# Tuning a minibinder against phosphoribosyl-AMP cyclohydrolase

The target was a protein from Gammaproteobacteria annotated as phosphoribosyl-AMP cyclohydrolase, possibly a single domain of it. Its binding site combined part of a helix with neighboring loops and strands, and offered hydrophobic side chains, charged groups and exposed backbone.

Target sequence: MNNVINKEQINSFLNSWAEGVLAIGKCYLENENYTQRALSFIEKHYAFDHGSVMFKPTFTQEKIFRNNKESALSYFAGGEVPEDSGFAIKPWESINLSEVNYLIENNFSAVMGTLHLKPFDSEKISVIAFTFVLEKYNDSIKIKIHHSSEIK

Starting sequence of the 91-residue binder: MKKKKKKNDKLDREEFFELNRLIYLAIIKVKKKMKKNPGASPEEREKYEEVLKYFRGLISEDLGISEFMRKISYERYEKFMKKLKEFLKKQ

The two are predicted to dock like this:
């Protein structure tokens, strides 16, 4: 048994993350408890319950970093941080991964790529670049560092 | 403790997110109708596209919050929501 995260596990994680964001938006549109869905999404994908997490989301302007569960939740679903319109409750029609780059070492796993975000309200695709530094906790893979920026 | 709303009050968070949700539902329903009717006449397709353009115009902004959403008063919100809900029922 080894603790190294392989490419297939990273790809599965990335798809789970993208599908998770879309699922939050679906809950929102269907008038279901999207805030609870967003909390579950964060707990599944981010290592907040295991230690420190550093998160710089793409669309923050006033509170740049979201380094605790509460402020991360506000970014995804709206909440305590006034600037937040809720990234996941935009909502998005589709999210597609592209140009994925891996850095996999014995004690370090990182991935960079782009997300192609299609909103319902425009034909224009938003493109963001992301970095995830990932750690494995038993059978779970979670984000320790997430930095993202807007490309277009 | 819930306050009674005044006509010039700004929307609270719940009202804001509910308005946003219903506008997006309208967009989604119109897009779905366009897909379900591939044999629609040119005139019918133009009507769908005009409705779609209208709703998209209400919420499209680079920062995710349109001028319409930022400026709407509670009185205008109530009137618009009534019309929007009727539109959604007919779709």
């Amino acid at each position: 048994m080894n603790n190294v995260i392989n490419k297939e596990q990273i790809n599965s994680f990335l798809n789970s993350w993208a599908e998770g964001v879309l699922a939050i938006g679906k809950c929102y549109l269907e008038n279901e408890n999207y805030t609870q869905r967003a909390l579950s999404f964060i707990e599944k994908h981010y290592a907040f319950d295991h230690g420190s997490v550093m998160f710089k989301p793409t669309f923050t302007q006033e509170k740049i970093f979201r380094n605790n569960k509460e402020s991360a939740l506000s970014y995804f679903a709206g909440g305590e941080v006034p600037e937040d319109s809720g990234f996941a409750i935009k909502p998005w029609e589709s999210i597609n991964l592209s140009e994925v780059n891996y850095l996999i070492e014995n004690n370090f796993s990182a991935v960079m790529g782009t997300l192609h975000l299609k909103p319902f309200d425009s034909e224009k695709i938003s493109v963001i670049a992301f970095t995830f530094v990932l750690e494995k906790y038993n059978d779970s893979i979670k984000i320790k560092i997430h930095h993202s920026s807007e490309i277009k | 403790m819930k306050k009674k709303k005044k006509k010039n009050d700004k929307l609270d968070r719940e009202e804001f997110f509910e308005l946003n949700r219903l506008i997006y539902l309208a967009i989604i329903k119109v897009k779905k109708k366009m897909k379900k009717n591939p044999g629609a006449s040119p005139e019918e397709r133009e009507k769908y596209e005009e409705v779609l353009k209208y709703f998209r115009g209400l919420i499209s902004e680079d920062l995710g919050i349109s001028e319409f959403m930022r400026k709407i008063s509670y009185e205008r919100y109530e009137k618009f929501m009534k019309k929007l809900k009727e539109f959604l029922k007919k779709q």

The binder laid its first helix across the site, with further contacts from its second helix and the loop that followed. Each mutant was made from the incumbent, the best design up to that point, and compared with it. All structures and binding effects here were computed, and none was tested experimentally.

## The middle of the first helix

The first mutant carried R21M. Binder Arg21 lay against target Tyr28, Leu29 and Asn31, hydrogen bonding to the Leu29 backbone through its side chain and to Tyr28 through its own backbone. Predicted binding was far weaker, and the mutant could not be reliably placed on the target. Methionine is long and flexible like arginine but lacks side-chain hydrogen-bond donors, which suggested that this position needed a polar tip as well as bulk.

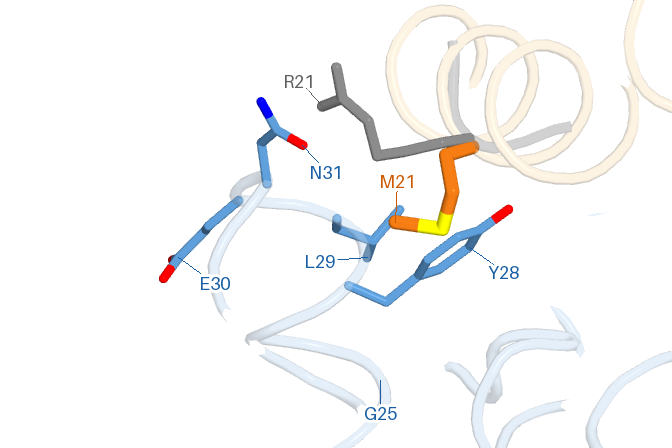
R21M laid onto the earlier design's pose near target Tyr28, Leu29 and Asn31, with the old side chain gray, the new one orange and target residues blue. Dashes in these pictures mark polar contacts in a single prediction; the text follows the consensus of the predictions, so the two can differ.

I28G removed a binder side chain that rested on target Leu29 and Phe120. Computed binding went down. Gly28 only grazed Phe120, and nearby contacts shifted: binder Lys31 traded its salt bridge with target Glu93 for one with Asp121, which also paired with binder Arg56 and lost touch with binder Tyr24. Glycine probably left a hydrophobic patch uncovered and may have loosened the helix.

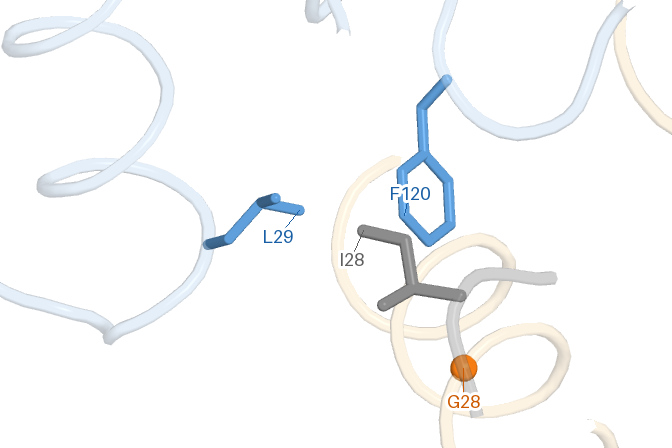
I28G beside target Leu29 and Phe120.

Next came R21Q with Y24D. Binder Arg21 held the target's Tyr28–Asn31 stretch, while binder Tyr24 nestled against target Lys90, Pro91, Phe120 and Asp121, hydrogen bonding to Asp121 and the Lys90 backbone. The pair was computed to be highly unfavorable, and no dependable binding arrangement emerged. Glutamine shortened the reach of position 21, and aspartate replaced a broad ring with a negative charge near Asp121. Either could have been responsible.

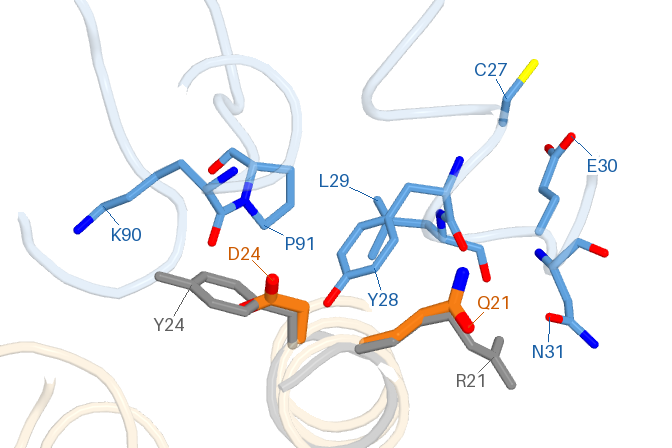
R21Q and Y24D laid onto the earlier design's pose, near target Tyr28, Leu29, Lys90 and Pro91.

## The first helix and the binder's loop

R13A trimmed a binder arginine that touched target Gly79 and hydrogen bonded to its backbone. Predicted binding was essentially unchanged, and the starting design remained the incumbent. Ala13 made no lasting contact, so the original bond seemed to be worth little, as is common at an edge where water can supply the same interaction.

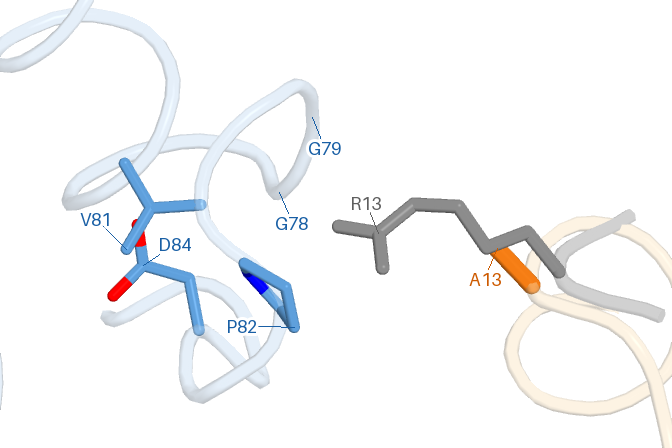
R13A near target Gly78, Gly79 and Pro82.

L25E and K31V altered the binder leucine that leaned on target Leu29 and the binder lysine that formed a salt bridge with target Glu93. This mutant was expected to be a weaker binder. Neither new residue kept hold of the target, and binder Ile65 left target Ser85. Glutamate is a poor partner for leucine and valine cannot form an ion pair, but the two costs could not be separated.

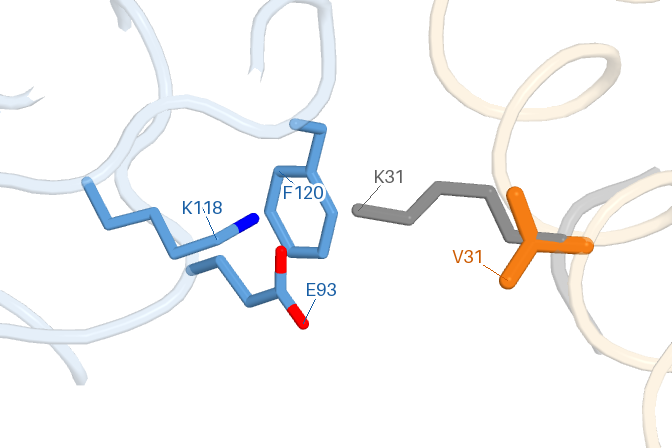
K31V near target Glu93, Lys118 and Phe120.

Another mutant combined R21E, at the binder arginine contacting target Tyr28, Leu29 and Asn31, with E61T, at a loop glutamate that had no regular partner on the target. Computed binding fell sharply, leaving the binder's position uncertain. Glutamate cannot donate a hydrogen bond to a backbone carbonyl, so R21E was the likelier cause, although E61T was never tried alone.

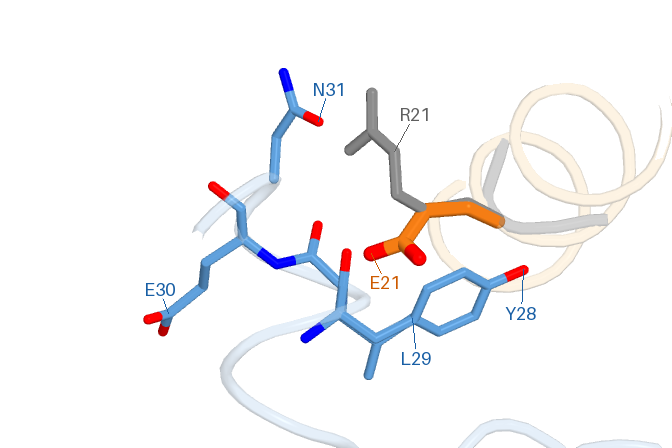
R21E laid onto the earlier design's pose, near target Tyr28, Leu29, Glu30 and Asn31.

R13E and R21Q replaced the binder arginines that bonded to the backbones of target Gly79 and Leu29, respectively. The modelled interface deteriorated severely, again without a trustworthy placement. Since Arg13 had been dispensable, suspicion fell on Gln21, which could donate hydrogen bonds but lacked arginine's length and charge. The new negative charge at position 13 might also have contributed.

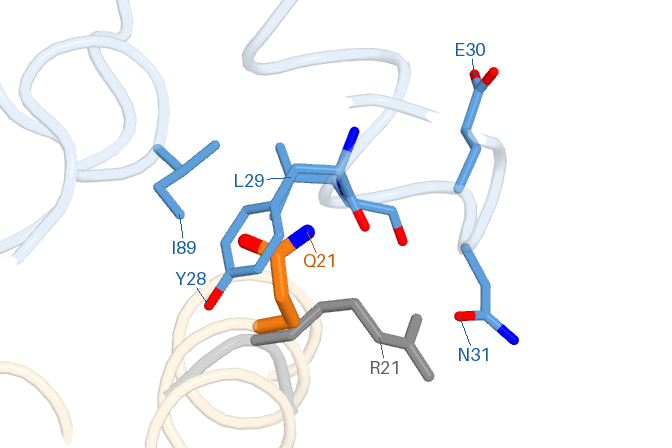
R21Q laid onto the earlier design's pose, near target Tyr28, Leu29, Asn31 and Ile89.

E18Q was then paired with I28M. Binder Glu18 only brushed target Asn31, while binder Ile28 sat against Leu29 and Phe120. Predicted binding was much weaker. Yet both new residues kept their predecessors' partners, and only the contact between binder Ile65 and target Ser85 disappeared. The contacts did not explain so large a drop.

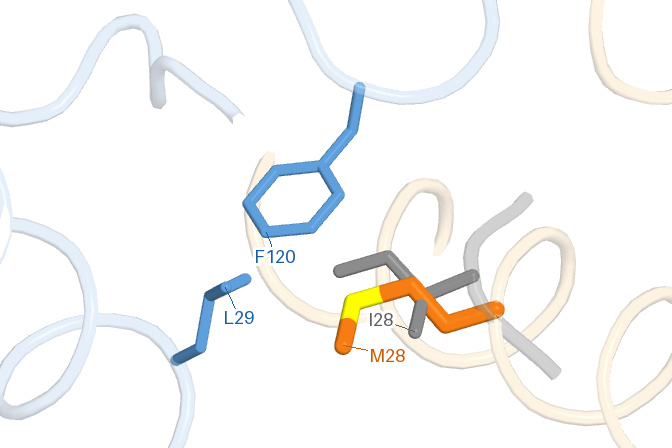
I28M beside target Leu29 and Phe120.

E18Y and E61P changed two binder glutamates, the first in glancing contact with target Asn31 and the second with no consistent partner. The combination was computed to be unfavorable. Tyr18 found nothing to hold, and Pro61 only skimmed target Lys90 and Asp121. Binder Arg13 moved its hydrogen bond from the backbone of target Gly79 to that of Pro82, and binder Ile65 lost Ser85. Proline may have strained the loop, but its effect was not isolated.

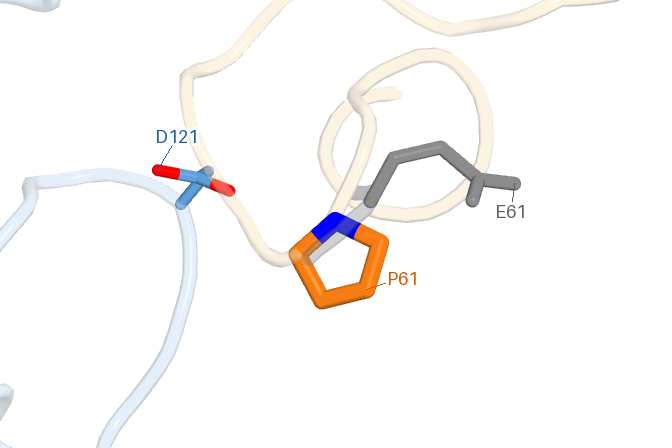
E61P near target Asp121.

N20I and S60R replaced two small polar residues of the binder. Asn20 hydrogen bonded to target Tyr28, and Ser60 to both the side chain and the backbone of target Asp121. Computed binding went down. Ile20 made only faint contact with Tyr28, Arg60 had no persistent partner, and binder Arg13 gained a bond to the target's Pro82 backbone. The lost hydrogen bonds were a plausible cause, and placing arginine near aspartate had not been enough to create a salt bridge.

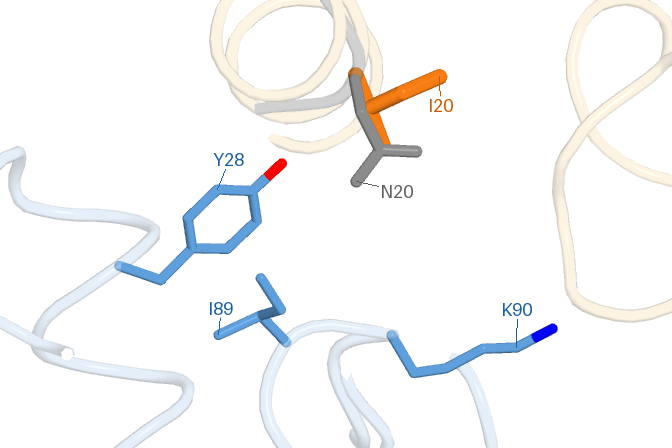
N20I near target Tyr28, Ile89 and Lys90.

K31R exchanged one positive side chain for another at the binder's salt bridge to target Glu93. Predicted binding stayed about level, so the starting design was still the incumbent. Arg31 kept the bridge but lay close to the like charge of target Lys118, which may have offset any benefit. Binder Ile65 again lost target Ser85, suggesting that this contact mattered little.

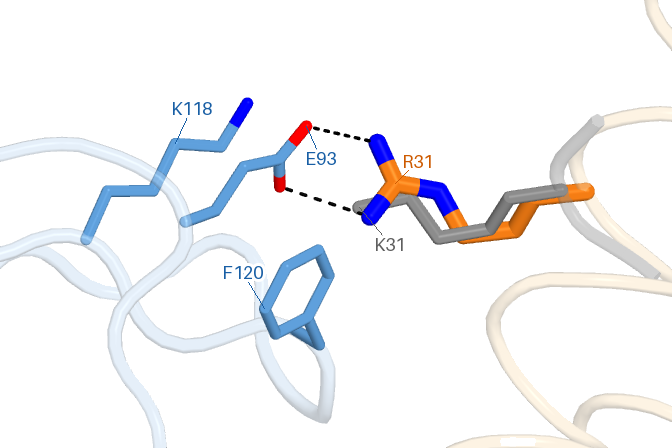
K31R among target Glu93, Lys118 and Phe120.

## Around target Phe120 and Asp121

R56V shortened a residue in the binder's second helix. Arg56 had hydrogen bonded to the backbone of target Phe120, rested against Asp121 and formed a salt bridge with Glu123. The modelled interface improved, and this mutant became the incumbent, with R56V carried into all later mutants.

Val56 kept only the Asp121 contact. Binder Lys31 now bonded to the Phe120 backbone, binder Asn20 gained a bond to the target's Lys90 backbone, and binder Arg13 switched from Gly79 to Pro82. Meanwhile, binder Tyr24 lost its bond to Lys90 and binder Ile27 left Asp121. A compact side chain may have let the binder settle more comfortably against this loop. Exposed salt bridges often yield little once the costs of shedding water and immobilizing a long side chain are paid.

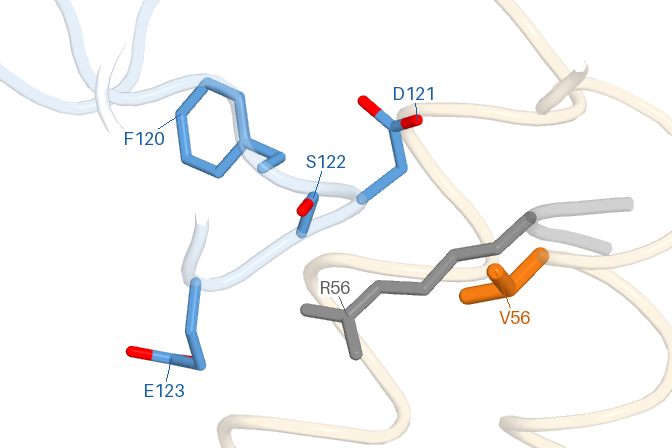
R56V beside target Phe120, Asp121 and Glu123.

I27R and I28W enlarged adjacent binder isoleucines. Both touched target Phe120, and Ile28 also touched Leu29. The mutant was expected to be a far weaker binder, and modelling gave no convincing placement. Tryptophan might have overfilled the space, or arginine might have brought charge onto a hydrophobic surface.

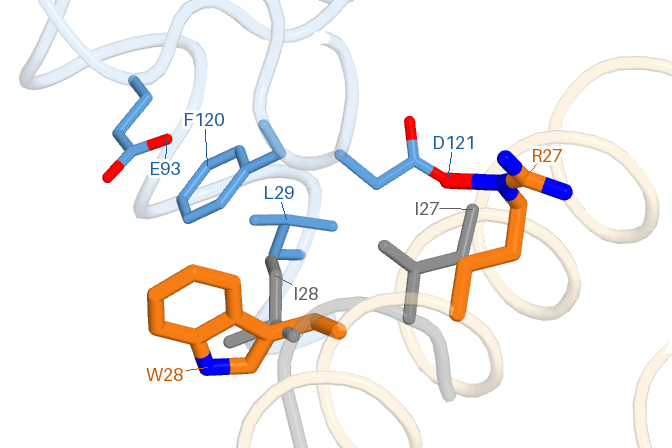
I27R and I28W near target Leu29, Glu93, Phe120 and Asp121.

Y24R came with I28M. Binder Tyr24 lay against target Lys90, Pro91 and Phe120 and hydrogen bonded to Asp121, while binder Ile28 covered Leu29 and Phe120. Computed binding dropped steeply, and the way the two proteins met became unclear. Arginine could in principle have paired with Asp121, but was probably a poor substitute for the ring. I28M had already appeared in a heavily penalized mutant, however, so neither substitution could be singled out.

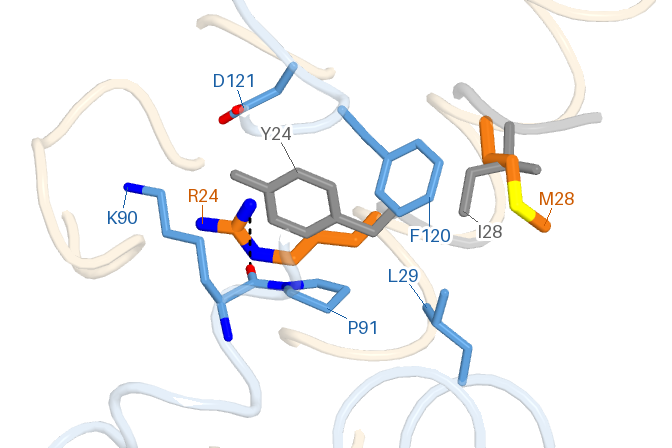
Y24R and I28M near target Leu29, Pro91, Phe120 and Asp121.

## Along target Tyr28 and the Ile89–Pro91 loop

The next mutant carried F17L and R76K. Binder Phe17 touched target Gly78, Ser85 and Ile89, and its backbone bonded to Tyr28, whereas Arg76 in the binder's fourth helix had no stable target contact. The pair was computed to be roughly neutral and was not kept. Leu17 preserved the backbone bond and lay against Tyr28 and Ile89, and Lys76 stayed out of the interface. Binder Arg13 moved from target Pro82 and Asp84 to Ala77 and Gly78, and binder Asn20 lost its bond to Lys90. A smaller hydrophobic residue appeared sufficient at position 17.

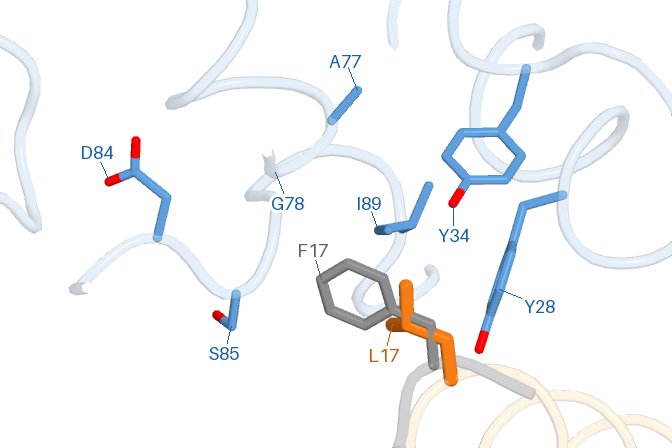
F17L near target Tyr28, Gly78, Ser85 and Ile89.

Y24P changed only the binder tyrosine that spanned target Lys90, Pro91, Phe120 and Asp121. Predicted binding was far weaker. Pro24 touched Leu29, Pro91 and Phe120, but neither Lys90 nor Asp121. Among other shifts, binder Ile28 left Leu29 and binder Ser60 lost a hydrogen bond to Asp121, although binder Phe16 reached target Ser85. Losing the ring and its hydroxyl probably hurt, and proline could also have distorted the helix.

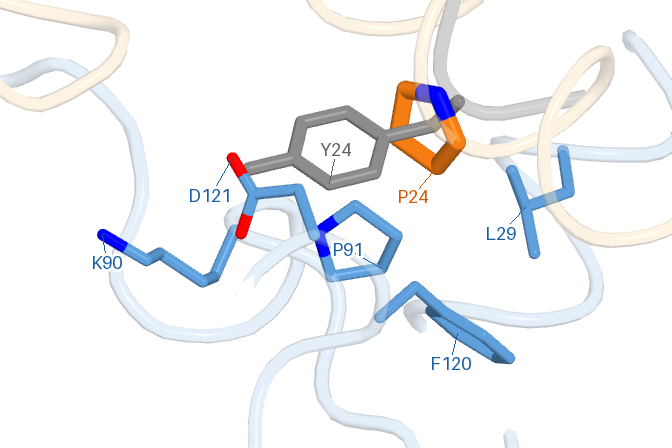
Y24P among target Leu29, Lys90, Pro91, Phe120 and Asp121.

F17L was also combined with N20K. Binder Phe17 contacted target Tyr28, Gly78, Ser85 and Ile89, while binder Asn20 hydrogen bonded to Tyr28 and the backbones of Ile89 and Lys90. Computed binding went up, and the mutant became the incumbent with both substitutions.

Leu17 kept the backbone bond to Tyr28 and the contact with Ile89. Lys20 lay against Tyr28 and bonded to the Ile89 backbone, while binder Arg13 moved to the backbone of target Ala77. Lysine may have suited this spot because its hydrocarbon stem could cover a ring while its amine reached a carbonyl. The earlier neutral result with F17L pointed toward N20K, but lysine was never tried alone and might have depended on the smaller leucine beside it.

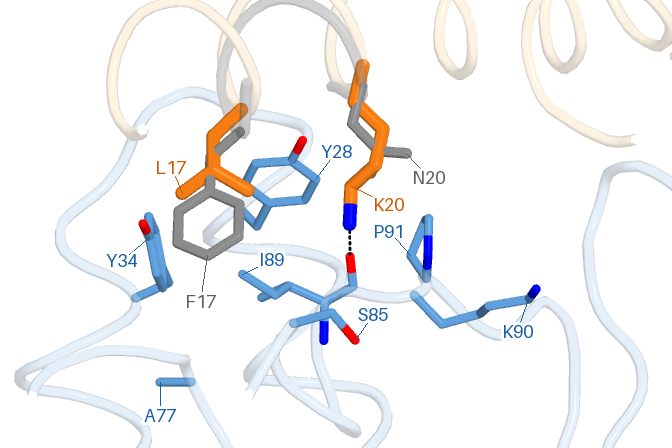
F17L and N20K near target Tyr28, Ser85, Ile89 and Lys90.

## What this target wanted from a binder

The best design overall carried F17L, N20K and R56V. Its predicted binding was far stronger than that of the starting design, and its interface was modelled with confidence.

Final sequence: MKKKKKKNDKLDREEFLELKRLIYLAIIKVKKKMKKNPGASPEEREKYEEVLKYFVGLISEDLGISEFMRKISYERYEKFMKKLKEFLKKQ

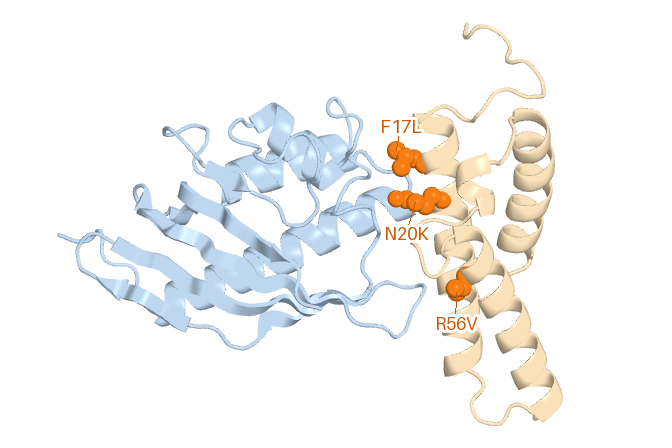
The final complex, with the target pale blue, the binder pale orange and the side chains changed by F17L, N20K and R56V as orange spheres.

The predictions favored a core of three residues on the binder's first helix. Arg21 supplied length and a hydrogen-bond donor beside target Tyr28 and Leu29, Tyr24 placed an aromatic ring against Pro91 and Phe120 with its hydroxyl at Asp121, and Ile28 gave branched hydrophobic cover to Leu29 and Phe120. Every mutant that altered one of them had weaker predicted binding.

Around that core, the predictions favored compact Val56 against target Asp121, and Leu17 together with Lys20 beside Tyr28 and Ile89. With less direct evidence, they supported keeping binder positions 25 and 27 hydrophobic, position 60 small and polar, and position 31 positive opposite Glu93, while position 13 tolerated alanine. They argued against glycine or proline in the helical core, against bulky or charged replacements on its hydrophobic face, and against assuming that a salt bridge was worth keeping simply because it was there.